Tuning a minibinder against an N-acetyltransferase

The starting design is a 90-residue minibinder that lays its first helix across strands and a helix of the target, an N-acetyltransferase (possibly one domain of it).

Target sequence: MSIIHRLAQPDDLNGLLALYRELRPQDAPLRADDARRTLQRLLDDPAIRLVVAAKEDHPIATCMLALIPGLAHQAQPFGVIEHVVTAEPYRGHGVALAMIEYALQLAWRKGCYKVMLLSGQQRTGAHQLYLKAGFDGDRERGFVIRRPEGR

Starting binder sequence: GDDDPPLSAKQKRDVKQLFSSFVFLYRRALRKRGGSEIDADDFRAAARAFFLEHVSNKRALRALLGLAEFLLANGSYDEDDDDFNAILDL

All structures and changes in binding described here come from computation, and none has been checked by experiment.

Along the binder's first helix, Asp14 hydrogen-bonds to the target's Gln9, while Gln17 and Ser21 hydrogen-bond to the backbone of target Leu7 and His5, respectively. Binder Phe24 nestles among target His5, Glu101, Tyr102 and Gln105. Binder Arg27 lies near the similarly charged target Arg109, and binder Arg28 forms a salt bridge with target Glu101. From the binder's second helix, Phe50, Glu53 and His54 meet the start of the target chain. Every substitution below is made in the binder.

1. What does Q17W do to the starting design? Prediction: the mutant underperforms by a wide margin in silico. Gln17 rests against the target's Arg6 and hydrogen-bonds to the backbone of its Leu7. With tryptophan, the binder has no reliable placement, perhaps because the large, rigid ring fits poorly along this strand.

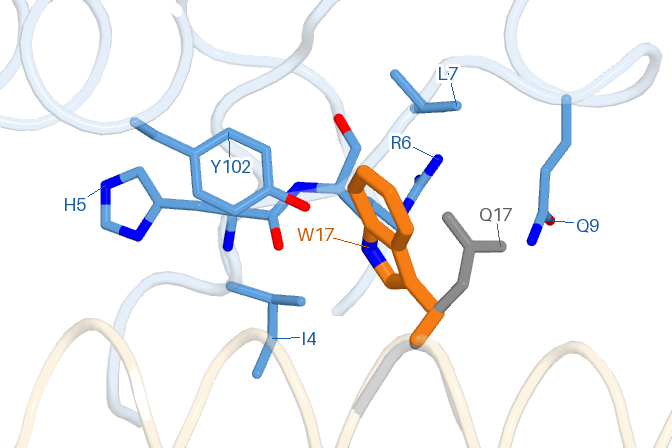
Q17W overlaid on the earlier design's pose near target Arg6 and Leu7, with the old side chain gray, the new one orange and target residues blue. Throughout, dashed lines are the polar contacts of just the one model drawn; some don't hold up in repeat predictions, and the text doesn't count them.

2. How does the starting design take R28Q together with E53V? Prediction: in silico, it heavily underperforms with this pair. Arg28 touches target Ala98 and pairs with Glu101, while binder Glu53 contacts target Met1 and hydrogen-bonds to Ser2. Glutamine has no charge and valine no polar group. The pose becomes uncertain, and either substitution could be responsible.

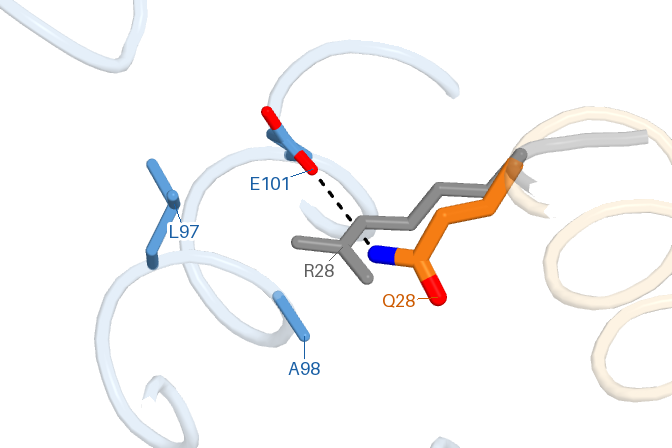
R28Q beside target Leu97, Ala98 and Glu101.

3. What happens with R28H alone? Prediction: this mutant greatly underperforms the starting design in silico and has no dependable pose. Histidine is shorter than arginine and mostly neutral, which suggests that this design relies on a positive charge reaching the target's Glu101.

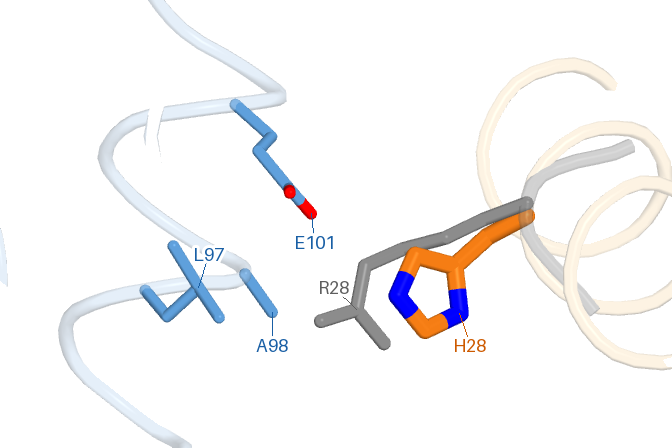
R28H with target Leu97, Ala98 and Glu101.

4. What comes of combining Q17K and F24P? Prediction: the pair underperforms severely in silico. Lysine brings a positive charge next to the target's Arg6. Proline removes the ring lying among target His5, Glu101, Tyr102 and Gln105, and tends to break helices. Either could explain why no trustworthy pose emerges.

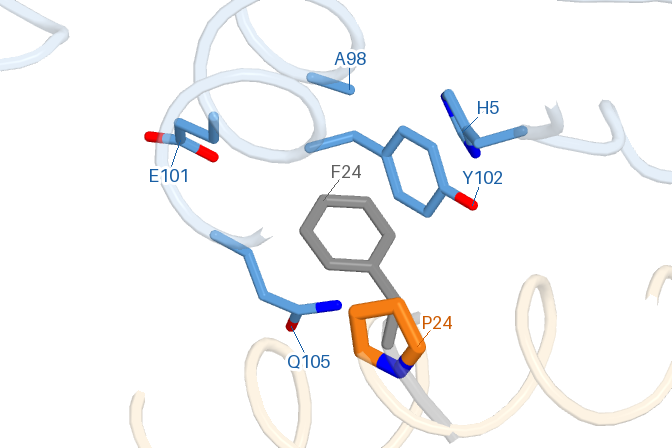
F24P overlaid on the earlier design's pose, with target His5, Ala98, Glu101, Tyr102 and Gln105.

5. How does E53W fare in the second helix? Prediction: it underperforms the starting design in silico, though less drastically than the earlier mutants. Glu53 hydrogen-bonds to the target's Ser2, including its backbone. Tryptophan cannot accept hydrogen bonds as a carboxylate does, which may be why the binder's placement becomes unclear.

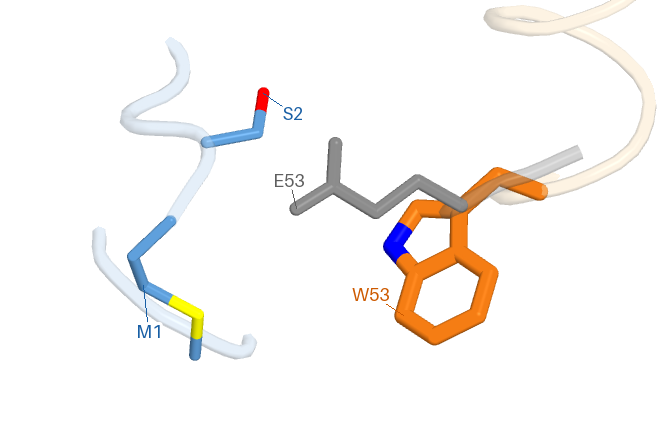
E53W next to target Met1 and Ser2.

6. What is the effect of S20V? Prediction: the mutant is level with the starting design in silico and is not carried forward. Serine and valine alike only graze the target's Tyr102 and Arg109. Binder Gln17 also loses its hydrogen bond to the target's Leu7 backbone, so that bond alone does not seem decisive.

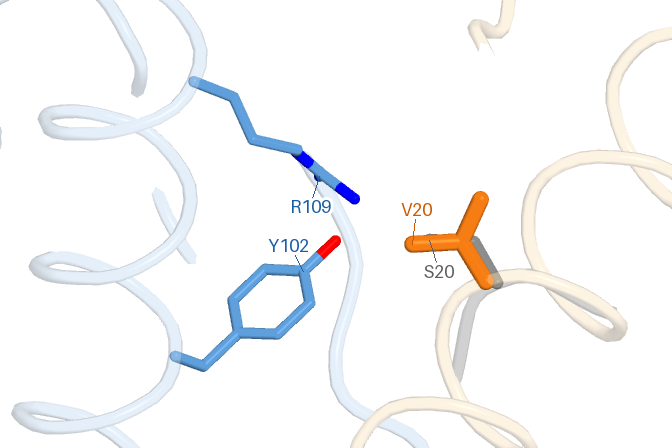
S20V near target Tyr102 and Arg109.

7. Where does R28V leave the design? Prediction: it underperforms sharply in silico. Valine is too short and nonpolar to reproduce the salt bridge with the target's Glu101, and no credible pose is found. As with histidine, the starting design appears to miss that charge pair.

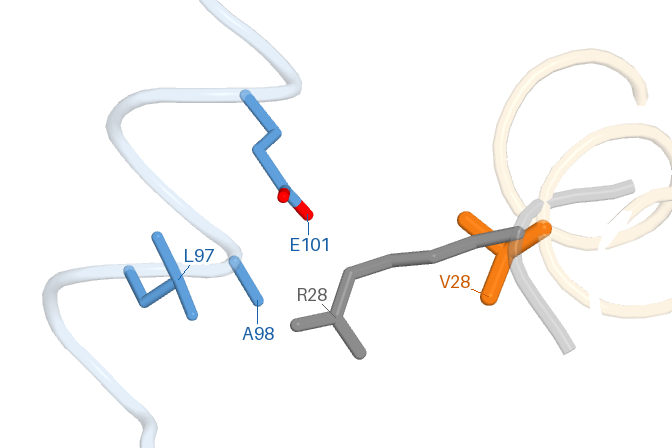
R28V alongside target Leu97, Ala98 and Glu101.

8. What follows from Q17V with R28E? Prediction: this mutant underperforms by a long way in silico, so the starting design remains the best design so far. Valine's side chain cannot hydrogen-bond to the target's Leu7 backbone, and glutamate would face the target's Glu101 with a like charge. The pose is unresolved, and the two effects cannot be separated.

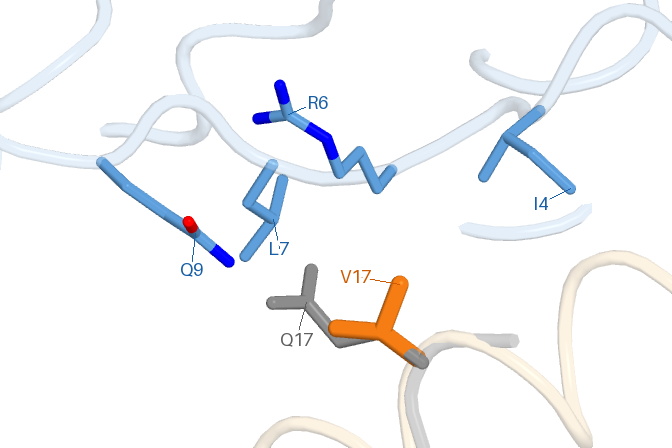
Q17V with target Ile4, Arg6, Leu7 and Gln9.

9. What do S21H and V23Y do together? Prediction: they outperform the starting design in silico, and this mutant becomes the best design so far. His21 keeps serine's hydrogen bond to the backbone of target His5, adds another to that residue, and leans on both Ile4 and His5. Tyr23 reaches the target's Gln105, where valine made no lasting contact.

Elsewhere, binder Asp78 gains a salt bridge with target Lys110, as do binder Glu79 and Asp80 with target Arg49. The binder's Phe50 and His54 let go of target Ile4, and its Glu53 loses a hydrogen bond to Ser2. The larger side chains may shift how the binder sits, but this mutant cannot divide the credit between them.

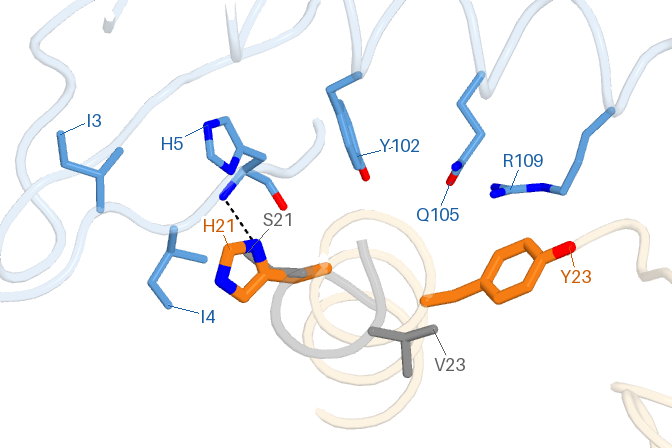
S21H and V23Y with target Ile4, His5, Tyr102, Gln105 and Arg109.

10. What does adding R13F bring? Prediction: in silico, the mutant strongly outperforms the best design so far and takes its place. Arg13 has no persistent contact with the target, whereas phenylalanine lies against Gln9 in a target loop. Binder Lys10 also gains a hydrogen bond to Gln9. The flat ring probably covers the glutamine and steadies this end of the helix.

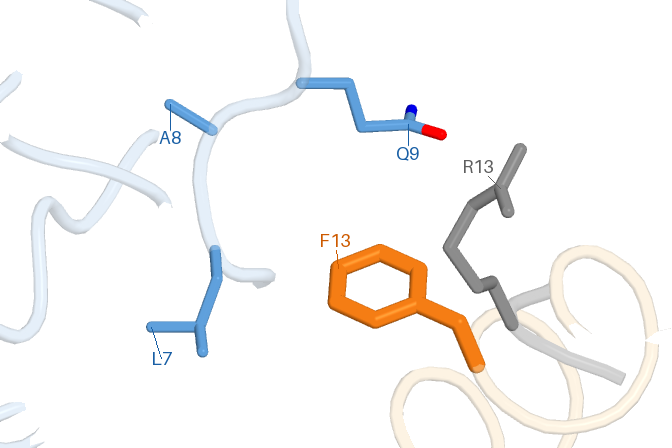
R13F beside target Leu7, Ala8 and Gln9.

11. How does the design respond to P5A plus H21S? Prediction: it underperforms substantially in silico. Neither proline nor alanine at binder position 5 holds a contact with the target. Ser21 still touches target Ile4 and bonds to the His5 backbone, but loses the ring's packing and extra hydrogen bond with His5. Binder Asp80 also parts from target Arg49. Position 21 is the likelier cause, although the pair cannot prove it.

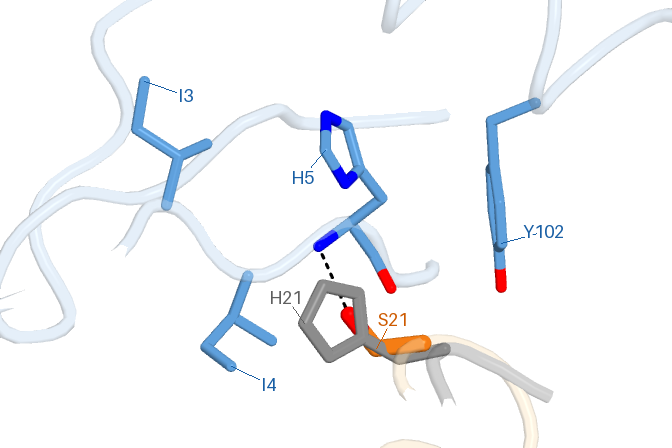
H21S with target Ile3, Ile4, His5 and Tyr102.

12. What about D83A, in the fourth helix? Prediction: the mutant matches the best design so far in silico and is set aside. Neither aspartate nor alanine steadily engages the target here, so the charge seems to contribute little.

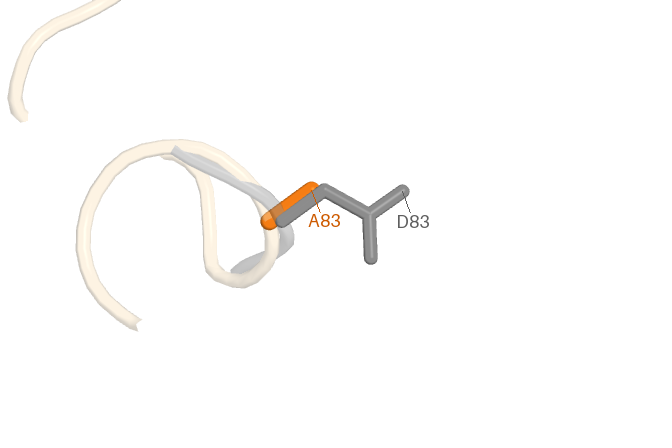
D83A, with no target residue close enough to be drawn.

13. What does H21S do by itself? Prediction: the mutant underperforms by a large margin in silico. Serine retains only the hydrogen bond to the target's His5 backbone, and the bridge from binder Asp80 to target Arg49 disappears again. New contacts from binder His54 to target Ile4 and from binder Glu79 to target Lys110 do not compensate. This isolates His21 as important, probably because its ring both covers the strand and hydrogen-bonds to it.

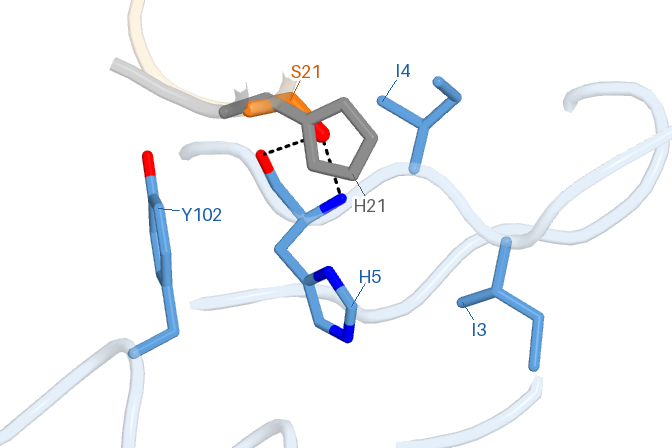
H21S near target Ile3, Ile4, His5 and Tyr102.

14. How does R28I fare in the best design so far? Prediction: it performs about equally in silico and is not kept. Isoleucine gives up the contact with target Ala98 and only brushes Glu101, but binder Arg31 takes over the salt bridge. That handover, perhaps helped by the contacts gained since the start, may explain why losing Arg28 is tolerated here when it was so costly before.

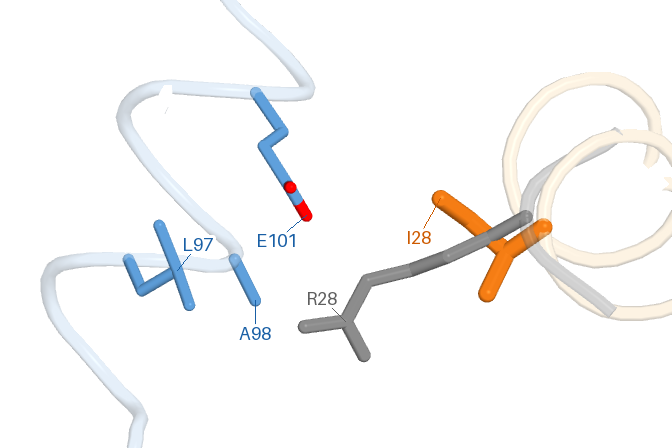
R28I facing target Leu97, Ala98 and Glu101.

15. What results from the charge reversal R27E? Prediction: this mutant outperforms the best design so far in silico and is carried forward. Arg27 hardly reaches the target's Gln105, while glutamate hydrogen-bonds to it. A negative charge may also suit the neighborhood of target Arg109, which lay close to Arg27 at the start. The gain comes despite the loss of a salt bridge between binder Glu79 and Arg109.

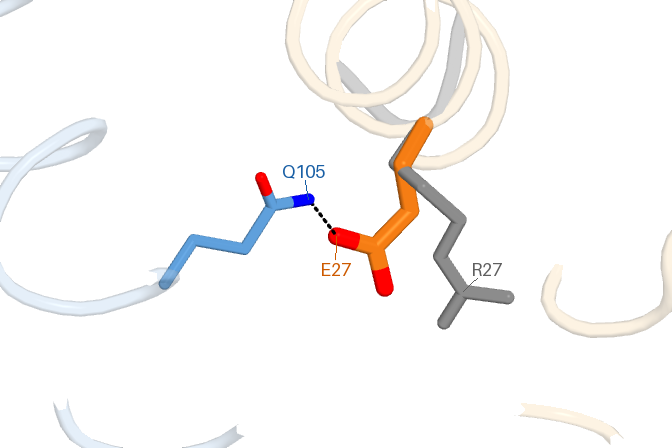
R27E beside target Gln105.

16. What happens when F13Y is paired with H21R? Prediction: the pair markedly underperforms in silico and is dropped. Tyr13 only skims target Leu7, Ala8 and Gln9, where phenylalanine sat against Gln9. Arg21 still touches target Ile4 but loses histidine's packing and hydrogen bonds with His5. Binder Lys10 releases target Gln9, and binder Gln17 releases target Arg6 and Leu7. The helix seems to loosen along the strand, though neither substitution can be singled out.

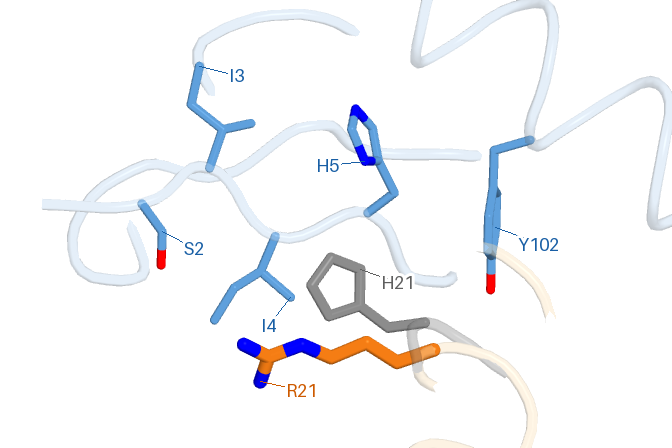
H21R with target Ser2, Ile3, Ile4, His5 and Tyr102.

The best design overall is mutant 15, which carries R13F, S21H, V23Y and R27E. It far outperforms the starting design in silico, and its interface is modelled with confidence.

Final binder sequence: GDDDPPLSAKQKFDVKQLFSHFYFLYERALRKRGGSEIDADDFRAAARAFFLEHVSNKRALRALLGLAEFLLANGSYDEDDDDFNAILDL

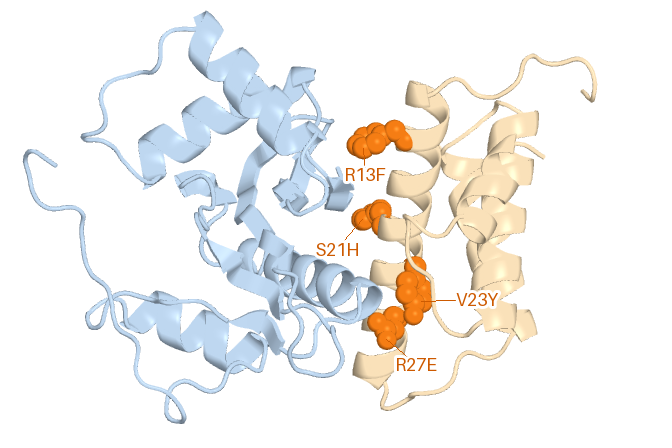
The whole final complex, with the target pale blue, the binder pale orange and the side chains that differ from the start as orange spheres.

The predictions favor a binder whose first helix follows the target from Ile4 to Gln9. The clearest preferences are phenylalanine at binder position 13, against target Gln9, and histidine at 21, packing and hydrogen-bonding with target His5. Between them, glutamine at 17 offers a slim polar side chain to the target's Leu7 backbone.

Against the target's helix, the favored design keeps aromatic rings at binder positions 23 and 24, though neither was tested alone, and a glutamate at 27 to accept a hydrogen bond from target Gln105. Target Glu101 appears to want a positive partner, from binder Arg28 or Arg31. The binder's acidic loop, Asp78 to Asp80, complements target Arg49 and Lys110. Binder Ser20 ends up hydrogen-bonded to target Tyr102 and Arg109, although valine there made little difference to the starting design.

The predictions argue against tryptophan at binder positions 17 or 53, serine at 21 in the improved design, and leaving target Glu101 without a positive partner. Proline at 24, arginine at 21 and tyrosine at 13 also warrant caution, though each was tried only alongside another substitution.